The target is a GIY-YIG nuclease family protein from an unclassified member of the Leptolyngbyaceae, and the sequence used may be a single domain of it. The binding site consisted of β-strands, a short loop and adjoining helical residues, and the binder was a nanobody (VHH).

Target sequence: MTIGIYLITNVVTGDRYVGLSTELESRRKTHLHQLAKGTHQNKAMQKLAKEHGVESFIFEVLEVYDNSLKPQTLEELEVKWIKKLKPELNFVHTERRKRWTDEQRKKLSETQKERWRKRKEKQ

Starting nanobody: QVQLAESGGGLVQPGGSLRLSCSASGGSDDFGYEGWYRQAPGKQRELVASITLYVTGTTNYADSVKGRFTISRDNVEKRVYLEMNNLKPEDTAVYYCNAVAPRSAYWGQGTQVTVSS

This is the structural model for those sequences.
């Protein structure tokens, strides 16, 4: 039984996920199994697995803790890591709630025009 | 924009040693993960060694290279190394450097390592 905070990184896109587990190796295997089966609850992670393969994810341990720590303390440590790293895959639901402003839509349109111009230059 | 370049590959006899180097140019991203991958002909790319920069450079190795290979990083030069000792024919592959920052991942073009008698 190994208790700790873990980081999942996609080495193709740089997207990351922070989690807490009381059995780190079991949690790693569960993530990999669900991503391979297409049953992972994090839809953004599942999309990345379909696009780049499950092997594009790296699972790493950030900290290991004594099993005497209380659950509330473990949750606070997880929150500290999430605040520090701001892992993109932990905030998928939050991004869905954001409504684009007119300014943000305009900036996106200008970026798309720049990408189209660059694509034309490669022809 | 960050560009990665590998160096130090070559031809070596079994039991020999090589030192791979990876340098970053064109930017100064805060990398949180750096790794060495390899790909032999007809096989999938596989992780060889990695270093996590979020927690004092924690390292990880593939089982097949443990005790023979060492990953290290020069934090001032932002250069990552792979010391490869006791090389075996099975280590023959193209070796790739990888560096990951928030929402960005970079790969080098690769350097050939050939171990033959």
């Amino acid at each position: 039984m190994t208790i700790g905070i873990y980081l999942i990184t996609n080495v193709v896109t740089g997207d990351r996920y922070v989690g807490l587990s009381t059995e780190l190796e079991s949690r790693r295997k569960t993530h990999l199994h669900q991503l391979a089966k297409g049953t992972h609850q994090n839809k953004a992670m599942q999309k990345l697995a379909k696009e780049h393969g499950v092997e594009s994810f790296i699972f790493e341990v950030l900290e290991v803790y004594d099993n005497s720590l209380k659950p509330q303390t473990l949750e606070e440590l997880e929150v500290k890591w999430i605040k520090k790293l701001k892992p993109e895959l932990n905030f998928v639901h939050t991004e869905r709630r954001k409504r684009w402003t007119d300014e943000q839509r305009k900036k996106l349109s200008e970026t798309q025009k720049e990408r189209w111009r660059k694509r034309k230059e490669k022809q | 924009q960050v560009q990665l370049a590998e160096s130090g590959g070559g031809l070596v006899q079994p039991g020999g040693s090589l030192r791979l180097s990876c340098s970053a140019s064109g930017g100064s991203d805060d990398f949180g993960y750096e790794g060495w991958y390899r790909q032999a002909p007809g096989k999938q790319r596989e992780l060889v060694a990695s270093i996590t920069l979020y927690v004092t450079g924690t390292t990880n190795y593939a089982d097949s290279v443990k005790g023979r290979f060492t990953i290290s990083r020069d934090n001032v030069e932002k250069r990552v190394y792979l010391e490869m000792n006791n090389l075996k024919p099975e280590d023959t592959a193209v070796y790739y450097c990888n560096a990951v920052a928030p929402r960005s991942a970079y790969w080098g073009q690769g350097t050939q390592v050939t171990v033959s008698s």

All structures and effects on binding described here were computational predictions, not measurements. Residues are numbered sequentially along each chain, not by an antibody scheme.

In the starting model, the nanobody's CDR3 and framework Trp107 gathered around the target's loop, Val11 to Thr13. CDR1 and CDR2 met the target strand running from Ile58 to Leu62, while binder Tyr54 reached target Leu7, Arg16 and Leu85. Each trial introduced a pair of substitutions into the best design so far.

## Trial 1: Positions 100 and 102

The Val100Trp/Pro102Lys variant was predicted to bind far less avidly than the starting design and was dropped. In CDR3, Val100 had rested against target Thr9, Val11 and Gly14, and Pro102 against target Arg16. The variant could not be placed reliably on the target. Tryptophan may have been too bulky, or losing proline's rigid ring may have loosened CDR3.

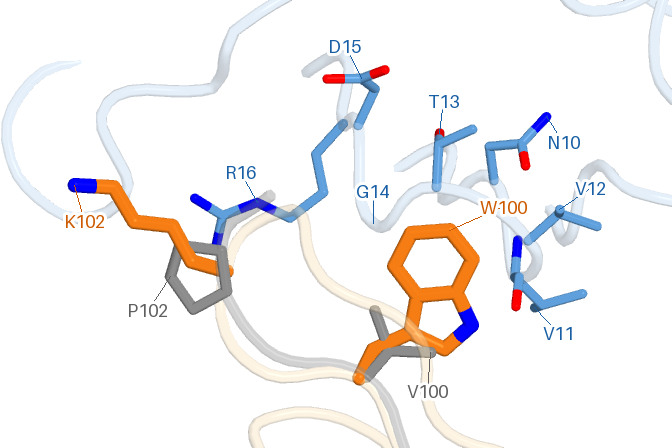
Val100Trp/Pro102Lys overlaid on the earlier pose near target Asn10 to Arg16, with old side chains gray, new ones orange and target residues blue. Throughout, dashed lines are the polar contacts of just the one model drawn; some don't hold up in repeat predictions, and the text doesn't count them.

## Trial 2: Positions 50 and 104

The binder bearing Ser50Gly/Ser104Lys was expected to stick better than the starting design, and both substitutions were carried forward. Position 50 in CDR2 made no consistent contact as serine or glycine. In CDR3, Lys104 kept serine's backbone hydrogen bond to target Thr13, while neighboring Ala105 lost its packing against that threonine. These contacts did not explain the gain.

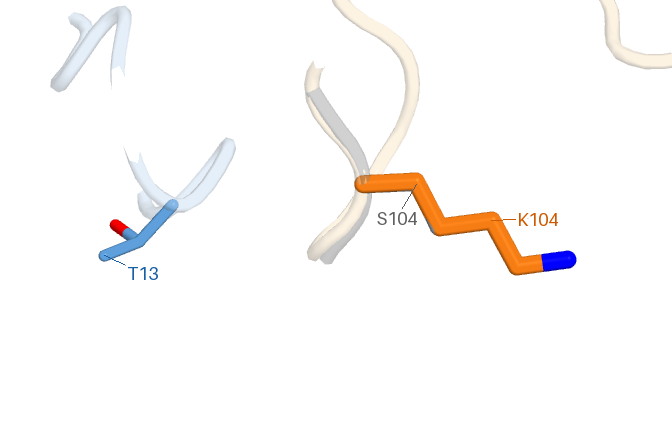
Ser104Lys beside target Thr13.

## Trial 3: Positions 33 and 55

Tyr33His/Val55Gly appeared highly beneficial to predicted binding, and this variant became the best design so far. In CDR1, Tyr33 had lain against target Val11, Ile58 and Glu60. The smaller histidine gave up Val11 but retained the rest and added a hydrogen bond to Glu60, whose carboxylate is a natural partner for an imidazole NH.

In CDR2, Val55 had leaned on target Leu62 and Trp81, which glycine only grazed. However, binder Tyr54 now reached Trp81, and binder Thr52 gained packing and a backbone hydrogen bond with Glu60. Smaller side chains may have let CDR2 settle closer, although neither substitution could be credited alone.

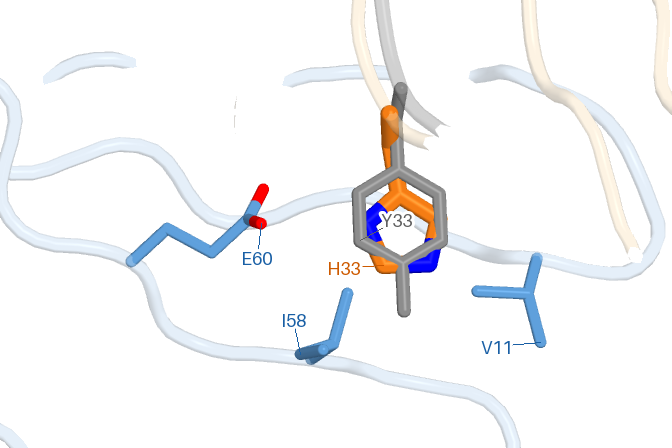
Tyr33His with target Val11, Ile58 and Glu60.

## Trial 4: Positions 98 and 103

With Asn98Arg/Arg103Ser, the modelled interaction lost much of its strength against the best design so far, and the pair was discarded. Binder Asn98 had hydrogen-bonded to the backbone of target Val11. Binder Arg103 had made a salt bridge with target Asp15, a backbone hydrogen bond with Gly14 and contact with Glu88. No dependable complex emerged, perhaps because serine could not replace the charge pairing or because arginine at 98 crowded the target loop.

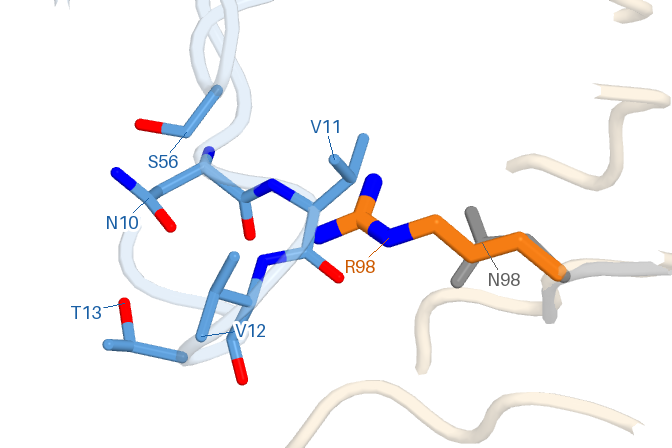
Asn98Arg superimposed on the earlier pose, with target Asn10 to Thr13 and Ser56.

## Trial 5: Positions 56 and 105

In the Thr56Glu/Ala105Leu variant, predicted recognition of the target was far poorer than in the best design so far, so neither change was kept. Binder Thr56 had paired backbone to backbone with target Leu62, and binder Ala105 had sat against target Val12. The variant's position was uncertain. Threonine favors an extended backbone that glutamate may have supported less well, and leucine may have outgrown alanine's space.

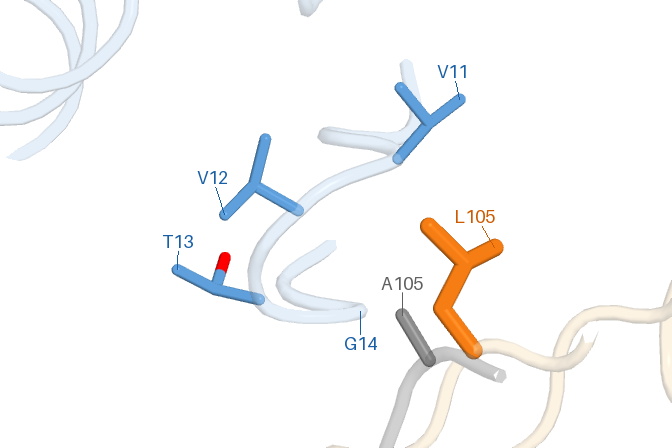
Ala105Leu alongside target Val11 to Gly14.

## Trial 6: Positions 98 and 104

The Asn98Val/Lys104Arg variant was predicted to bind about as well as the best design so far, which stayed in place. Binder Val98 lost asparagine's hydrogen bond to target Val11 and only brushed that residue. Binder Arg104 preserved both the positive charge and the backbone bond to target Thr13. The Asn98 hydrogen bond therefore seemed dispensable, at least in this pairing.

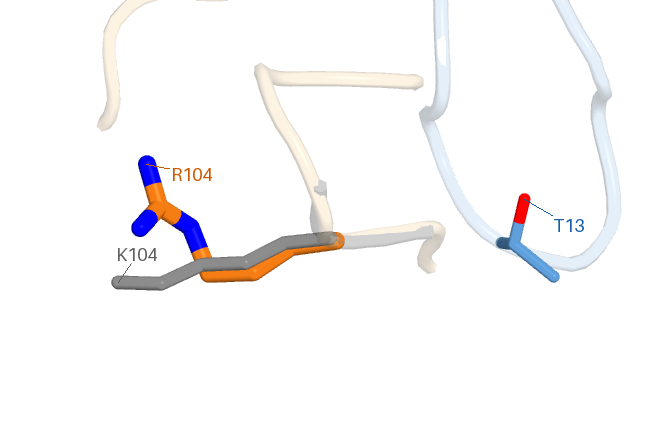
Lys104Arg next to target Thr13.

## Trial 7: Positions 33 and 52

The binder bearing His33Leu/Thr52Ala was expected to stick far worse than the best design so far and was set aside. Both original residues had touched and hydrogen-bonded to target Glu60, and the variant had no convincing binding arrangement. Leucine's side chain cannot donate a hydrogen bond, a plausible liability beside a carboxylate. Alanine could in principle keep Thr52's backbone bond, but offered less surface for packing.

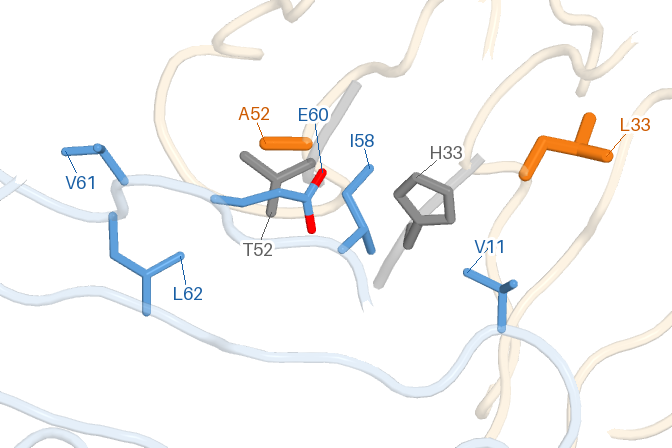
His33Leu/Thr52Ala laid onto the earlier pose, with target Val11, Ile58 and Glu60 to Leu62.

## Trial 8: Positions 98 and 104

Asn98Ile/Lys104His appeared strongly detrimental to computed binding and was not adopted. Binder Ile98 replaced the hydrogen bond to target Val11 with packing, and His104 maintained the backbone bond to target Thr13. Binder Tyr54 also gained contact with target Leu62. Nothing here accounted for so large a loss, though comparison with trial 6 suggested either extra bulk at 98 or reduced positive charge at 104.

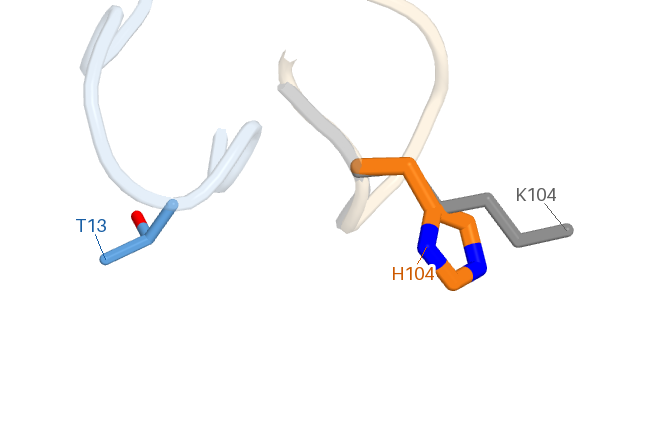
Lys104His with target Thr13.

## Trial 9: Positions 100 and 101

With Val100Leu/Ala101Ser, binding was predicted to be poorer, leaving the best design so far unchanged. Binder Leu100 met target Thr9 and Val11 as valine had, and Ser101, like alanine, hardly reached target Gly14. Elsewhere, binder Arg103 gained a salt bridge to target Glu88, while framework Leu47 lost contact with target Ile58. The longer leucine may have shifted how the nanobody sat.

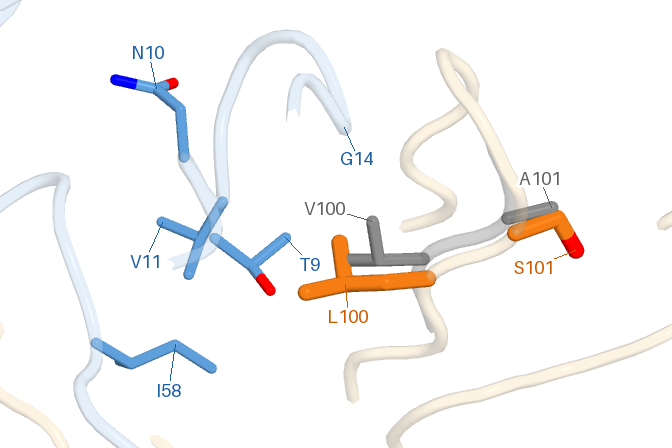
Val100Leu/Ala101Ser among target Thr9 to Val11, Gly14 and Ile58.

## Trial 10: Positions 55 and 100

The modelled interaction of the Gly55Arg/Val100Ala variant was much weaker than that of the best design so far, and it was rejected. Where glycine had made little contact, Arg55 lay along target Leu62, Glu63 and Trp81, hydrogen-bonding to the Leu62 backbone and forming a salt bridge with Glu63.

Yet binder Tyr54 traded target Trp81 for Leu62, and binder Thr58 lost its hydrogen bond to target Val61. In CDR3, Ala100 let go of target Val11 and only skimmed Thr9. The attractive new contacts apparently did not repay these losses.

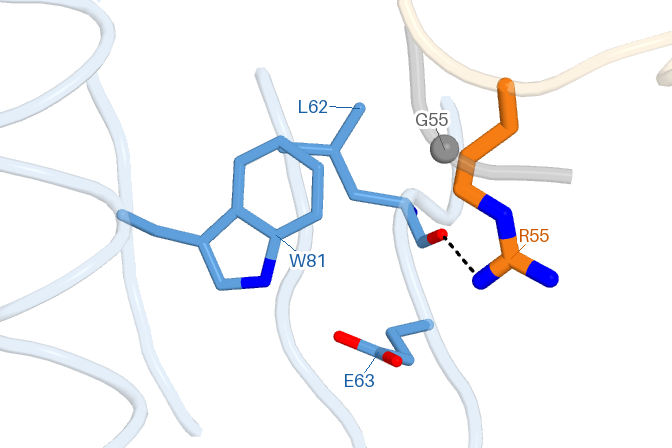
Gly55Arg with target Leu62, Glu63 and Trp81.

## Trial 11: Positions 54 and 58

In the Tyr54Met/Thr58Ile variant, computed recognition fell far below that of the best design so far, and neither change was retained. Binder Tyr54 had spanned target Leu7, Trp81 and Leu85 while hydrogen-bonding to Arg16, whereas methionine reached only Leu85. Binder Ile58 touched target Val61 but lacked threonine's hydroxyl for bonding to its backbone, and binder Leu47 parted from target Ile58. Lost aromatic surface and lost hydrogen bonds were both plausible causes.

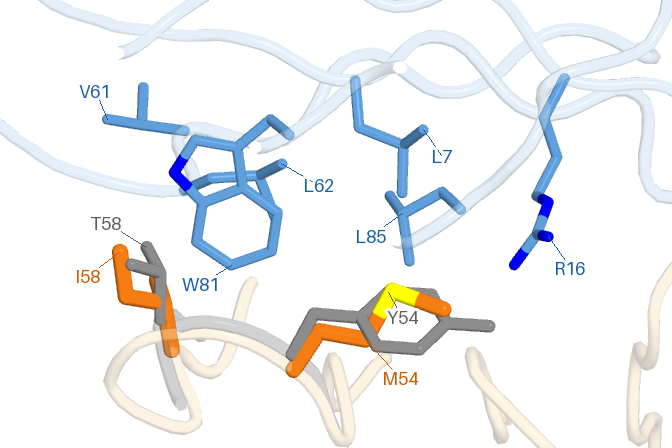
Tyr54Met/Thr58Ile with target Leu7, Arg16, Val61, Leu62, Trp81 and Leu85.

## Trial 12: Positions 54 and 100

The Tyr54Phe/Val100Pro variant was predicted to bind far less avidly than the best design so far and went no further. Its contacts could not be assigned with confidence. Phenylalanine kept the ring but lacked the hydroxyl that presumably bonded to target Arg16. Proline may also have distorted CDR3 where valine had met target Thr9 and Val11, so the hydroxyl's own value remained unresolved.

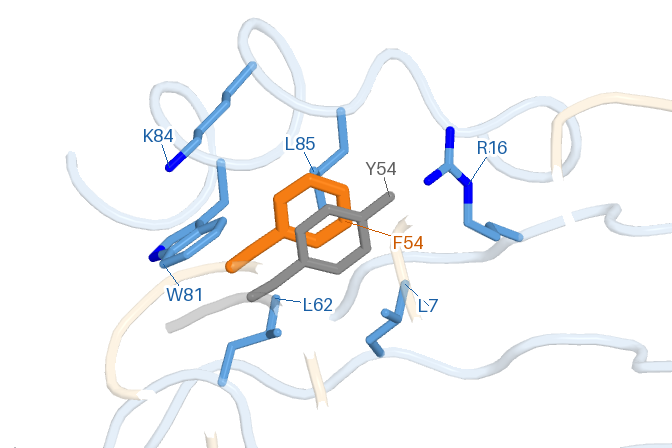
Tyr54Phe amid target Leu7, Arg16, Leu62, Trp81, Lys84 and Leu85.

## Trial 13: Positions 55 and 102

The binder bearing Gly55Asp/Pro102Gln was expected to stick much worse than the best design so far and was dropped. Gln102 kept proline's contact with target Arg16 and added a hydrogen bond to the backbone of target Lys86. Asp55 found no lasting partner, however. Binder His33 and Thr52 no longer packed against target Glu60, and Thr52 lost its backbone bond there. A side chain at 55 may have displaced CDR2, as arginine may have done in trial 10.

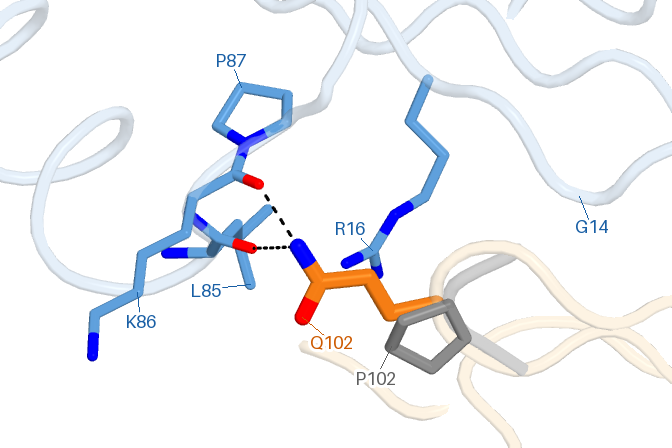
Pro102Gln near target Gly14, Arg16 and Leu85 to Pro87.

## Trial 14: Positions 33 and 105

His33Asp/Ala105Leu appeared severely detrimental to predicted binding, so the best design so far stood. No reliable bound structure was obtained. Aspartate would put a negative charge where histidine had bonded to target Glu60, probably causing repulsion. Leucine at 105, in alanine's place beside target Val12, had also featured in trial 5 and may have contributed.

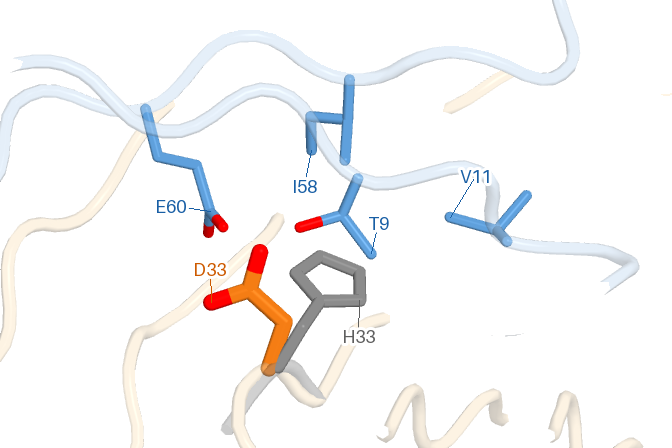
His33Asp overlaid on the earlier pose, with target Thr9, Val11, Ile58 and Glu60.

## Trial 15: Positions 54 and 104

With Tyr54Asp/Lys104Tyr, binding was computed to be far poorer than for the best design so far, and the pair was discarded. The variant's placement was unclear. A short, charged aspartate seemed ill suited to covering target Leu7, Trp81 and Leu85. Tyrosine at 104 could in principle keep the backbone bond to target Thr13, but it removed a positive charge.

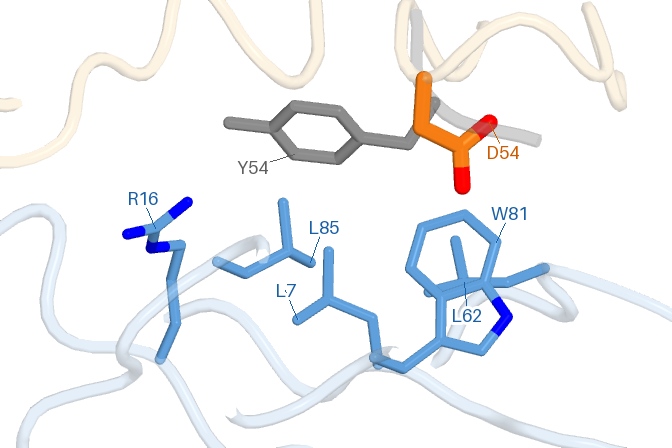
Tyr54Asp superimposed on the earlier pose, with target Leu7, Arg16, Leu62, Trp81 and Leu85.

## Trial 16: Positions 56 and 101

The Thr56Leu/Ala101Leu variant lost a great deal of predicted binding strength against the best design so far and was not kept. Binder Leu56 merely grazed target Leu62, without threonine's backbone hydrogen bond. Leu101 still scarcely reached target Gly14, and a new salt bridge from binder Arg103 to target Glu88 did not compensate. The change at 56 suggested that even a backbone bond can depend on side chains, through their influence on local shape.

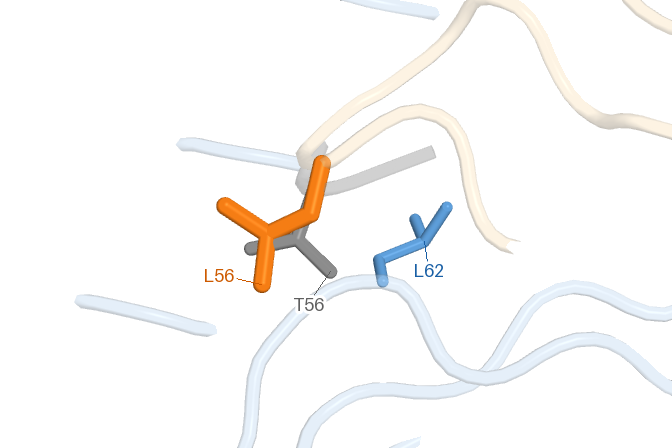
Thr56Leu beside target Leu62.

## Trial 17: Positions 33 and 105

In the His33Leu/Ala105Gly variant, modelled recognition was much poorer than in the best design so far, and it was set aside. No trustworthy binding orientation was found. Leucine again removed the hydrogen-bond donor facing target Glu60, while glycine removed the methyl group available to pack against target Val12. Either loss could have mattered.

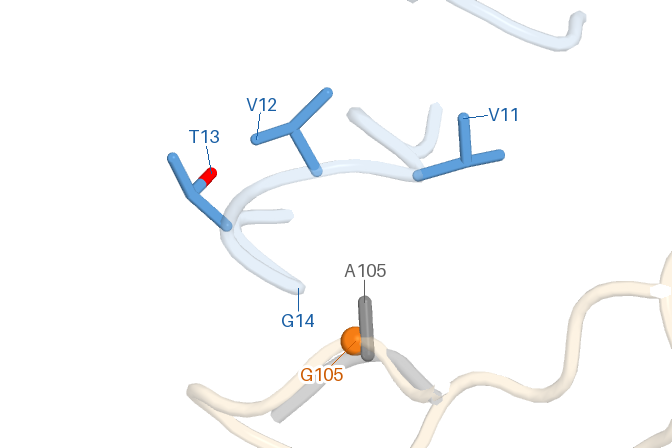
Ala105Gly alongside target Val11 to Gly14.

## What this target wants from a binder

The best design overall came from trial 3. It carried Tyr33His/Ser50Gly/Val55Gly/Ser104Lys and was predicted to bind far better than the starting nanobody, with a confidently modelled interface.

Final nanobody: QVQLAESGGGLVQPGGSLRLSCSASGGSDDFGHEGWYRQAPGKQRELVAGITLYGTGTTNYADSVKGRFTISRDNVEKRVYLEMNNLKPEDTAVYYCNAVAPRKAYWGQGTQVTVSS

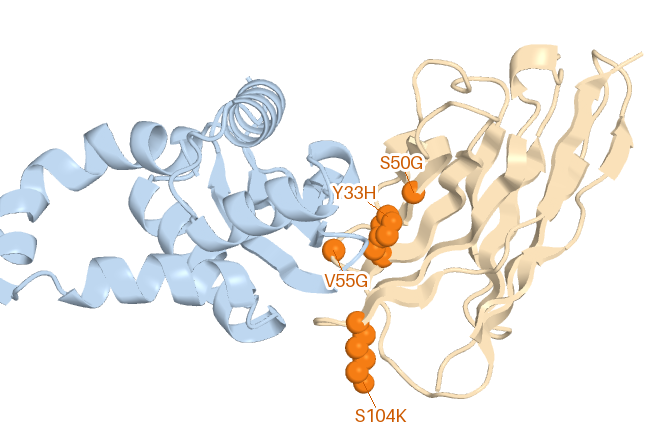
The whole final complex, with the target pale blue, the binder pale orange and side chains that differ from the start as orange spheres.

Because substitutions came in pairs, preferences at individual positions remained inferences. In CDR1 and CDR2, the predictions favored histidine at 33 as a compact hydrogen-bond donor to target Glu60, supported by Thr52. They favored tyrosine at 54 to cover target Leu7, Trp81 and Leu85 while bonding to Arg16, with glycine at 55 leaving room. Threonines at 56 and 58 engaged the target backbone at Leu62 and Val61.

Around the target loop, the predictions favored modest nonpolar side chains: Val100 against target Thr9 and Val11, and Ala105 against target Val12. Binder Pro102 met target Arg16, binder Arg103 paired with target Asp15, and position 104 did best as lysine or arginine, although it bonded through its backbone. Framework Tyr37 and Trp107 covered target Val11, and framework Leu47 met target Ile58.

The predictions argued against acidic residues at binder positions 33 and 54 to 56, leucine at 33, replacing Tyr54, and resizing Val100 or Ala105. They favored preserving close packing and backbone hydrogen bonds over adding salt bridges at their expense.